# Nanobody swaps against a CRM domain-containing protein

Target, a CRM domain-containing protein from Pseudomonadota: MNPIEKKKLKAQAHPLKPVVMIGQSGLTPAVLKEINVALDAHELIKVKIRAERDERTVISEQICTETQAELVQSVGQVAVIYRKNPKK

Starting nanobody, numbered sequentially along the chain: QVQLQESGGGLVQAGGSLRLSCAASGHTSSLGFMGWFRQAPGKEREFVGAINLSSGSTSYADSVKDRFTISRDNAKNTVYLEMNNLKPEDTAVYYCAAAPKLLGTLRGPESYDYWGQGTQVTVSS

Predicted structure:
């Protein structure tokens, strides 16, 4: 993702609310399925990760690896991720 | 199949330092995460820290943060635990753990598929 695309996605993400929450159970298969469904539907989503900063970084990296999404930004406990759905 | 072998444990005075090594062998290209756990006598195994082998990102338990550092040597399929300013409460058997990917929590031992036999660290007062 080039810097111009990333800047546009950050602006588009600003009014969005988190649609998926990751809590004490971590990155479970059920949560990954939820993320994949949300990415297919919306392409640009916010995921709230209830963890300390260093663990949150590791979790967000794994989300992007497993879903083939790109990390747009991290703000507090929220990761903004993007995956284009070519069928839209 | 992956095998893990810890080394570098021993006896050290409080305030001292030790470096543990964990050498991975077998199908190591499948590994995504490696971590360290420890278990003192009569206590449950507790999380110490972990590293994403691809990115190098690390996470640590609060009790060891700023004193312990995890690093990796990709060429040797080895991770290290550098322990500084050791305290008697750090006395435990230290276990290396590994997983292909993170499913569940980073801090939970159930998230890791492979385990070493452990190495004893004893910190004298």

All structures and binding changes here are computed predictions, not experimental observations.

## Variant 1

Problem: In the binder's CDR3, Lys101 forms a salt bridge with target Glu66, and Leu106 rests against target Glu55 and Val58. How does K101N+L106N look for binding?

Solution: Poor; predicted binding deteriorates sharply, and the starting design remains the parent. No reliable bound arrangement emerges. Asparagine offers neither lysine's charge nor leucine's nonpolar surface, so either loss could be responsible.

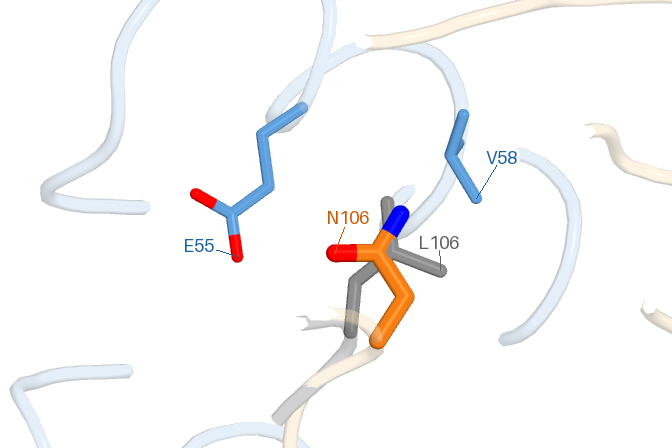
L106N overlaid on the parent's pose near target Glu55 and Val58, with the old side chain gray, the new one orange and target residues blue. Dashes in these pictures mark polar contacts in a single prediction; the text goes by what most predictions agree on, which may be fewer bonds.

## Variant 2

Problem: Binder Leu102, also in CDR3, lies against target Gln62, while Leu106 covers Glu55 and Val58. What's the likely effect of L102Y+L106K?

Solution: A large predicted loss in binding, with no trustworthy placement on the target. Lysine might seem to suit Glu55, but it also brings charge beside nonpolar Val58, and tyrosine may be too bulky.

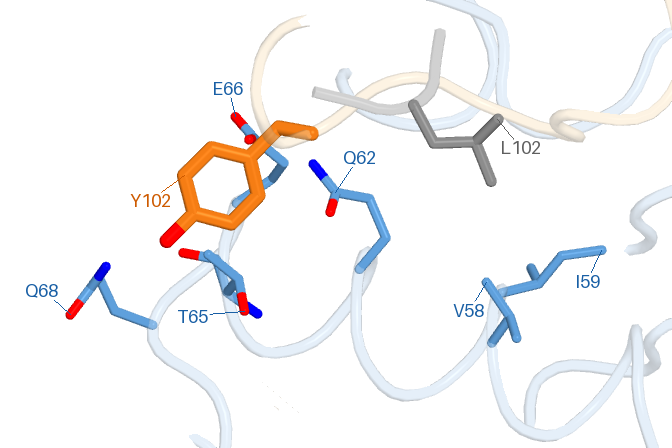
L102Y overlaid on the parent's pose, with target Val58, Ile59, Gln62 and Glu66.

## Variant 3

Problem: In the binder's CDR2, Ser57 hydrogen-bonds to target Glu61, and Ser59 nestles against and hydrogen-bonds to target Asp54. Could S57Q+S59N boost predicted affinity?

Solution: No, it is predicted to reduce binding greatly, and the complex becomes uncertain. Amides can donate hydrogen bonds too, but these longer side chains may not fit where a serine hydroxyl just reaches its partner.

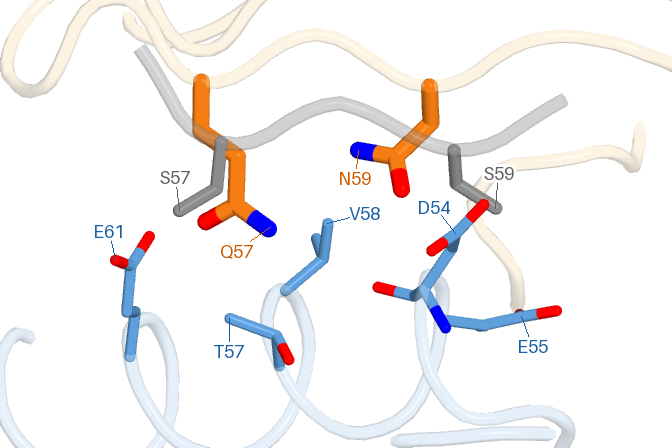
S57Q and S59N, with target Asp54, Val58 and Glu61.

## Variant 4

Problem: Binder Thr58, in CDR2, only grazes target Asp54 and Val58. Binder Gly104, in CDR3, makes a backbone-to-backbone hydrogen bond with Leu27 in a target loop. Would T58V+G104T disrupt binding?

Solution: Yes, predicted binding is badly disrupted, with no dependable pose. Glycine permits close approaches and backbone angles that branched threonine resists, which could spoil the pairing with Leu27. T58V may also contribute.

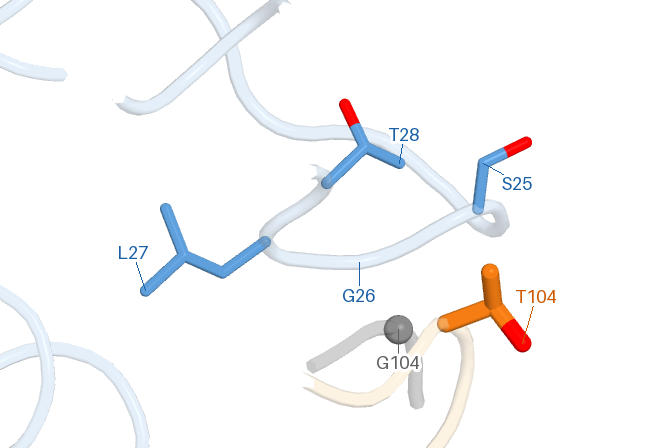
G104T beside target Ser25, Gly26, Leu27 and Thr28.

## Variant 5

Problem: Binder Thr58 sits at the edge of the contact, next to Ser59 and its hydrogen bond to target Asp54. Is T58V+S59N expected to gain or lose affinity?

Solution: It is expected to lose a great deal, and the binder's position is unresolved. Valine keeps threonine's shape without its hydroxyl, while asparagine may crowd Asp54. Both swaps have appeared only in pairs, so neither can be singled out.

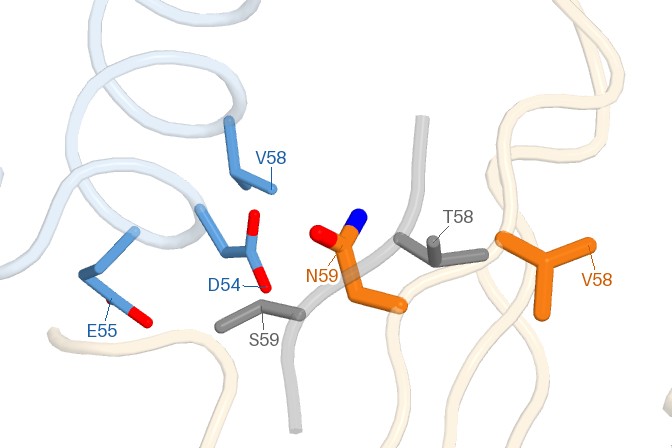
T58V and S59N, with target Asp54, Glu55 and Val58.

## Variant 6

Problem: Binder Leu102 touches target Gln62, and binder Gly104 pairs with the backbone of target Leu27. How does L102F+G104F look for binding?

Solution: Poor; modelled binding falls steeply, and no convincing complex forms. Aromatic rings can bury more surface when there is room, but this stretch of CDR3 probably lies too close to the target.

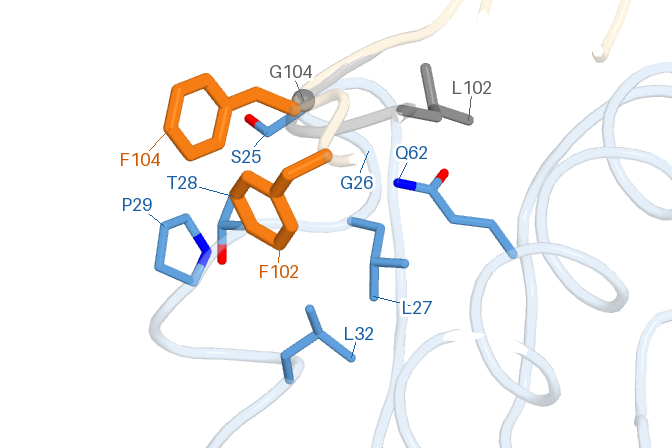
L102F and G104F, with target Gly26, Leu27, Pro29 and Gln62.

## Variant 7

Problem: Binder Phe33, in CDR1, leans on target Val58 and Gln62 along a helix, and binder Ser57 hydrogen-bonds to nearby Glu61. What's the likely effect of F33V+S57G?

Solution: A large computed loss in binding, without a well-defined pose. Valine may leave a gap where the ring lay, and glycine has no hydroxyl to offer Glu61.

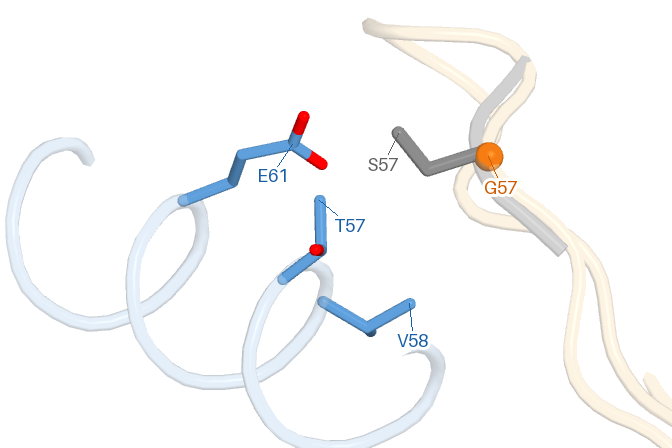
S57G, with target Thr57, Val58 and Glu61.

## Variant 8

Problem: In the binder's CDR3, Leu103 just brushes target Leu27 and Leu32, and Gly108 has no consistent contact. Could L103V+G108S boost predicted affinity?

Solution: Yes, it is predicted to boost binding, and this variant becomes the parent. Val103 settles against target Pro29, binder Leu102 gains contact with target Ile59, and Ser108 still lacks a steady partner. The shorter valine may seat CDR3 more snugly on these nonpolar residues, although serine could also help by restraining the loop.

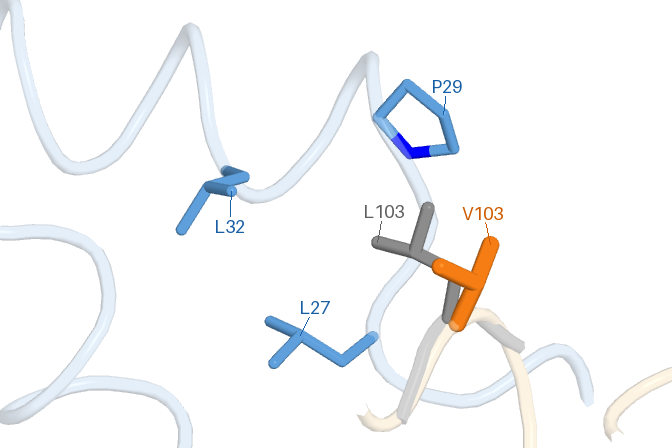
L103V, with target Leu27, Pro29 and Leu32.

## Variant 9

Problem: Binder Phe33 covers target Val58 and Gln62, and binder Lys101 pairs with target Glu66. Would F33W+K101N disrupt binding?

Solution: Yes, binding is predicted to suffer severely, and the docking is unreliable. Tryptophan may overfill a space that valine could have underfilled, but the accompanying K101N prevents a firm conclusion.

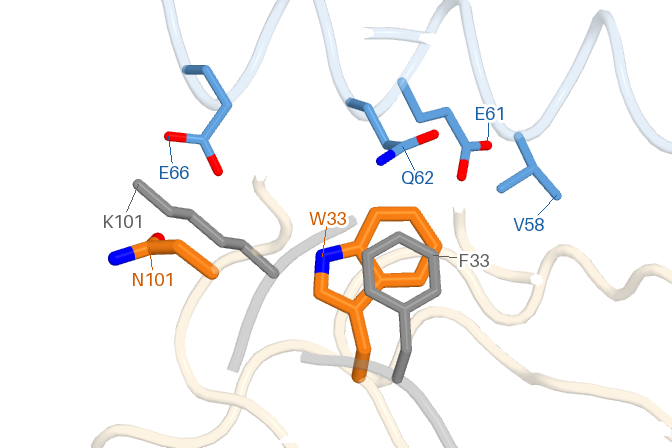
F33W and K101N, with target Val58, Glu61, Gln62 and Glu66.

## Variant 10

Problem: Binder Thr58 skims target Asp54 and Val58, while binder Leu102 now lies against target Ile59 and Gln62. Is T58L+L102G expected to gain or lose affinity?

Solution: It is expected to lose heavily, with no credible bound position. Glycine removes the side chain that meets the helix and may loosen CDR3. The larger leucine at binder position 58 could add its own strain.

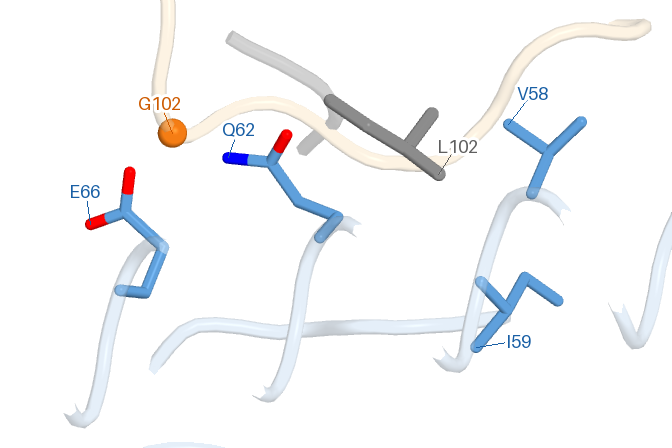
L102G overlaid on the parent's pose, with target Val58, Ile59, Gln62 and Glu66.

## Variant 11

Problem: Binder Asn52, in CDR2, hydrogen-bonds to target Glu61. Binder Asp113, in CDR3, makes no lasting contact. How does N52R+D113V look for binding?

Solution: Promising; predicted binding improves, making this the new parent. Arg52 lies along target Val58 and Glu61, forms a salt bridge with Glu61 and hydrogen-bonds to Gln62 and Thr65. Val113 has no regular partner. Meanwhile, binder Lys101 loses its salt bridge to Glu66, and Leu102 leaves Ile59 and Gln62.

Arginine's reach and positive charge plausibly outweigh those losses on this acidic helix. D113V also removes a negative charge, so the credit may be shared.

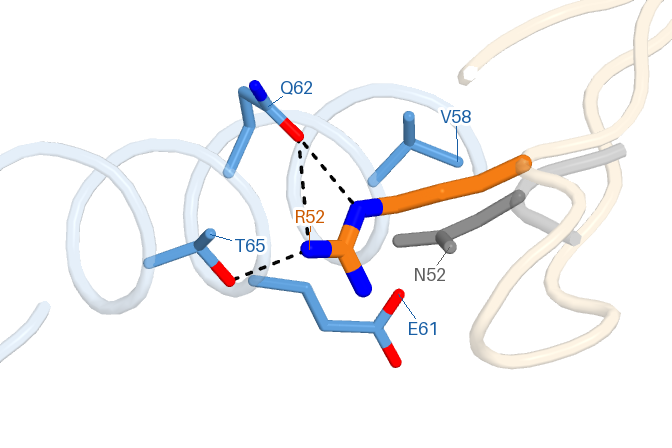
N52R, with target Val58, Glu61, Gln62 and Thr65.

## Variant 12

Problem: In the binder's CDR3, Val103 sits on target Pro29 and Thr105 touches target Ser25. What's the likely effect of V103L+T105S?

Solution: No real change in predicted binding, so the parent stays. Leu103 only brushes target Leu27 and Pro29, while Ser105 makes a backbone-to-backbone hydrogen bond with Ser25. Looser packing may offset the new bond, or both swaps may matter little.

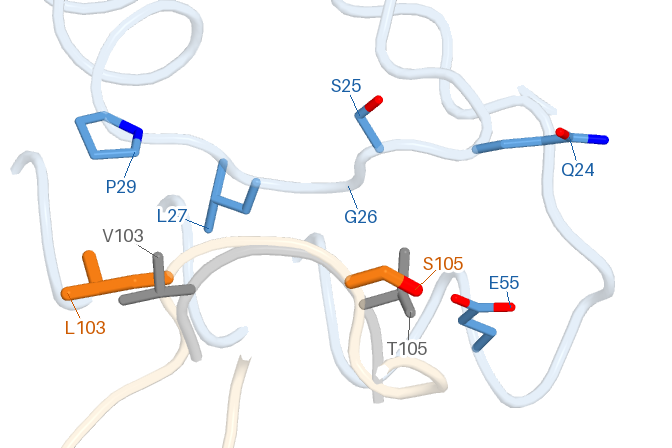
V103L and T105S, with target Ser25, Leu27 and Pro29.

## Variant 13

Problem: Binder Ser59 hydrogen-bonds to target Asp54 and fits against Asp54 and Glu55. Binder Leu102 now rests on target Leu27. Could S59N+L102A boost predicted affinity?

Solution: No, it is predicted to weaken binding drastically, leaving the pose in doubt. Alanine gives up most of leucine's nonpolar surface. S59N has now accompanied a steep predicted loss with three different partners, suggesting that this spot has little spare room.

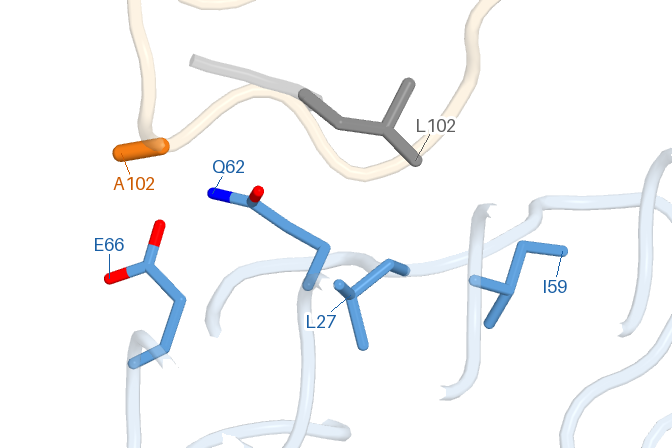
L102A overlaid on the parent's pose, with target Leu27, Ile59 and Gln62.

## Variant 14

Problem: Binder Ser57 donates a hydrogen bond to target Glu61, and binder Leu102 contacts target Leu27. Would S57I+L102V disrupt binding?

Solution: Yes, modelled binding is strongly disrupted, with no settled arrangement. Isoleucine puts a greasy group beside a carboxylate. Valine, though nonpolar, is shorter than leucine and branches closer to the backbone, so it may fit poorly.

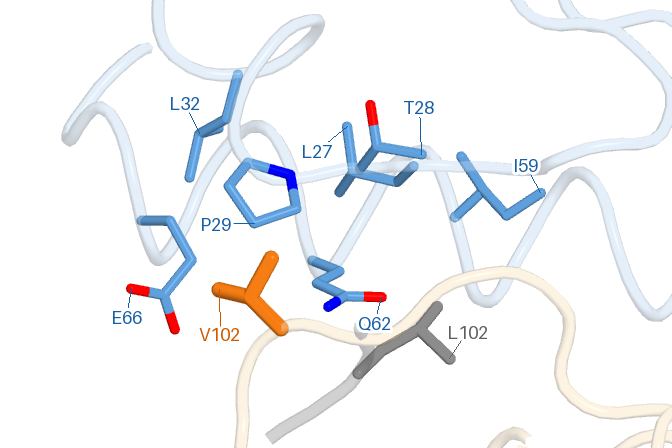
L102V, with target Leu27, Ile59 and Gln62.

## Variant 15

Problem: Binder Ser59 is tucked against target Asp54 and Glu55, and binder Thr105 meets target Ser25. Is S59R+T105S expected to gain or lose affinity?

Solution: It is expected to lose much of it, and the binder cannot be placed reliably. T105S is tolerated in variant 12, which points suspicion at S59R. Arginine's charge complements the acidic neighbors, but its bulk probably does not fit.

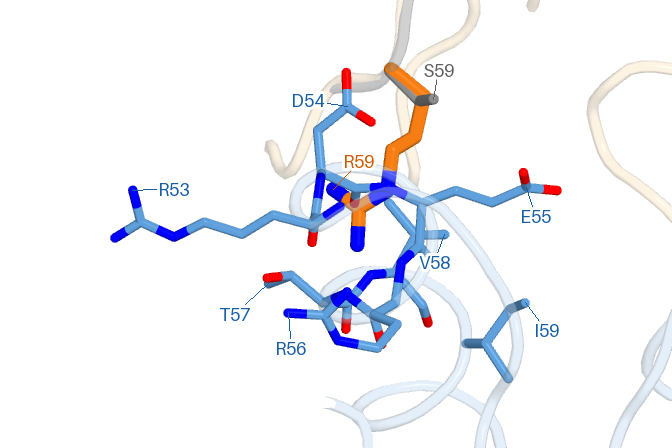
S59R overlaid on the parent's pose, with target Arg53, Asp54, Glu55 and Val58.

## Variant 16

Problem: In the binder's CDR3, Thr105 lies against target Ser25, and Ser111 has no persistent contact. How does T105S+S111T look for binding?

Solution: Promising; computed binding improves, and this variant takes over as parent. Ser105 again forms the backbone hydrogen bond with Ser25, binder Leu102 regains target Gln62, and Thr111 makes no steady contact. Dropping threonine's methyl group may let the backbones meet. Unlike variant 12, this design keeps Val103 and adds Thr111, and either difference could explain the gain.

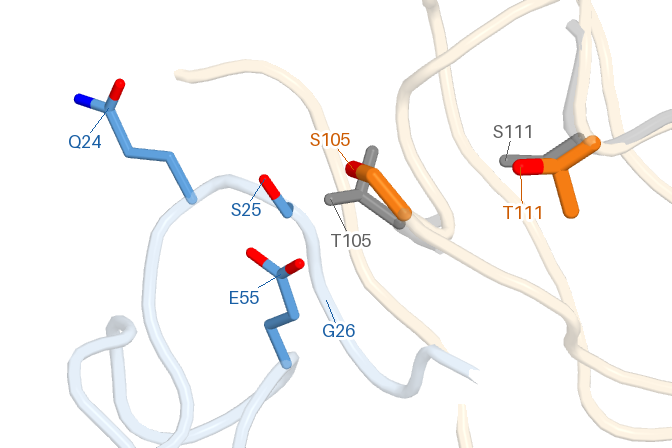
T105S and S111T, with target Gln24, Ser25, Gly26 and Glu55.

## Variant 17

Problem: Binder Lys101 now only skirts target Gln62 and Glu66, while binder Val103 rests on target Pro29. What's the likely effect of K101Y+V103D?

Solution: A large predicted loss in binding, with no believable pose, so the parent stands. Aspartate places a charge against nonpolar proline, probably at a cost. Tyrosine adds bulk and removes a positive charge near Glu66, which may also hurt.

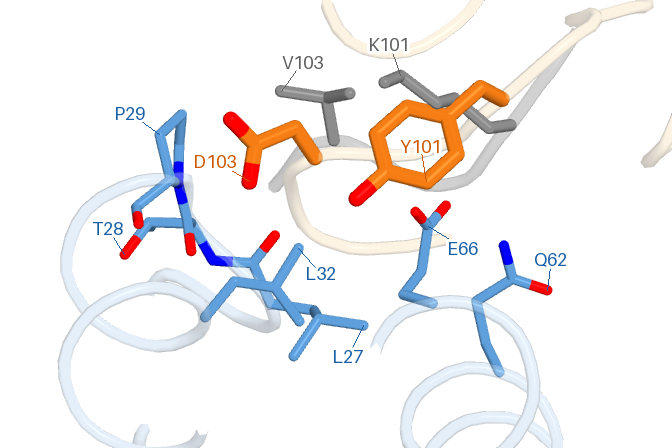
K101Y and V103D overlaid on the parent's pose, with target Leu27, Pro29, Gln62 and Glu66.

## The resulting design

Variant 16 is the best overall, carrying N52R+L103V+T105S+G108S+S111T+D113V. It is predicted to bind far better than the starting design, with a confidently modelled interface.

Final sequence: QVQLQESGGGLVQAGGSLRLSCAASGHTSSLGFMGWFRQAPGKEREFVGAIRLSSGSTSYADSVKDRFTISRDNAKNTVYLEMNNLKPEDTAVYYCAAAPKLVGSLRSPETYVYWGQGTQVTVSS

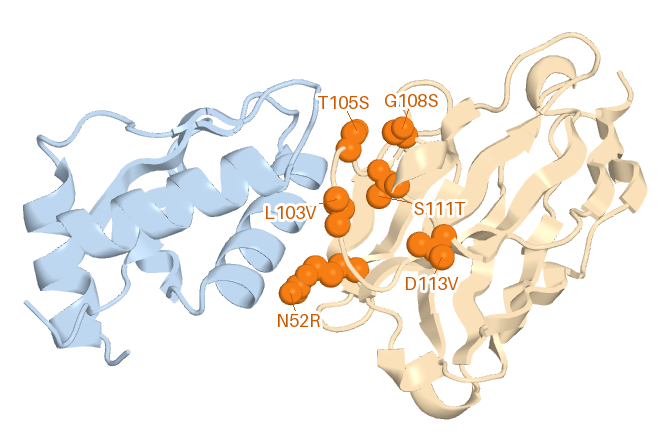
The whole final complex, with the target pale blue, the binder pale orange and side chains that differ from the start as orange spheres.

## What this target wants from a binder

Along the target's acidic helix, the predictions favor hydrogen-bond donors and well-placed positive charge. Binder Arg52 reaches Glu61, Gln62 and Thr65, and Arg107 pairs with Glu55. Small serines at binder positions 55 and 57 bond to Glu61, while Ser59 and the Tyr60 backbone engage Asp54. In the framework, Lys65 pairs with target Glu52, although binder Asp62 sits close to that same negative charge.

Nonpolar side chains of matching size supply the packing: binder Phe33 and Leu106 on target Val58, Leu102 on Leu27 and Gln62, and Val103 on Pro29. Against the target loop, the predictions favor small residues, with binder Gly104 and Ser105 bonding to the backbones of Leu27 and Ser25.

The predictions disfavor enlarging binder Ser59 or Gly104, replacing Ser57, resizing Phe33 or Leu102, and putting polar or charged groups at positions 103 and 106. Variants altering binder Thr58 or Lys101 also fare badly, though their light final contacts do not explain why. Since every swap comes with a partner, these preferences are inferences from pairs.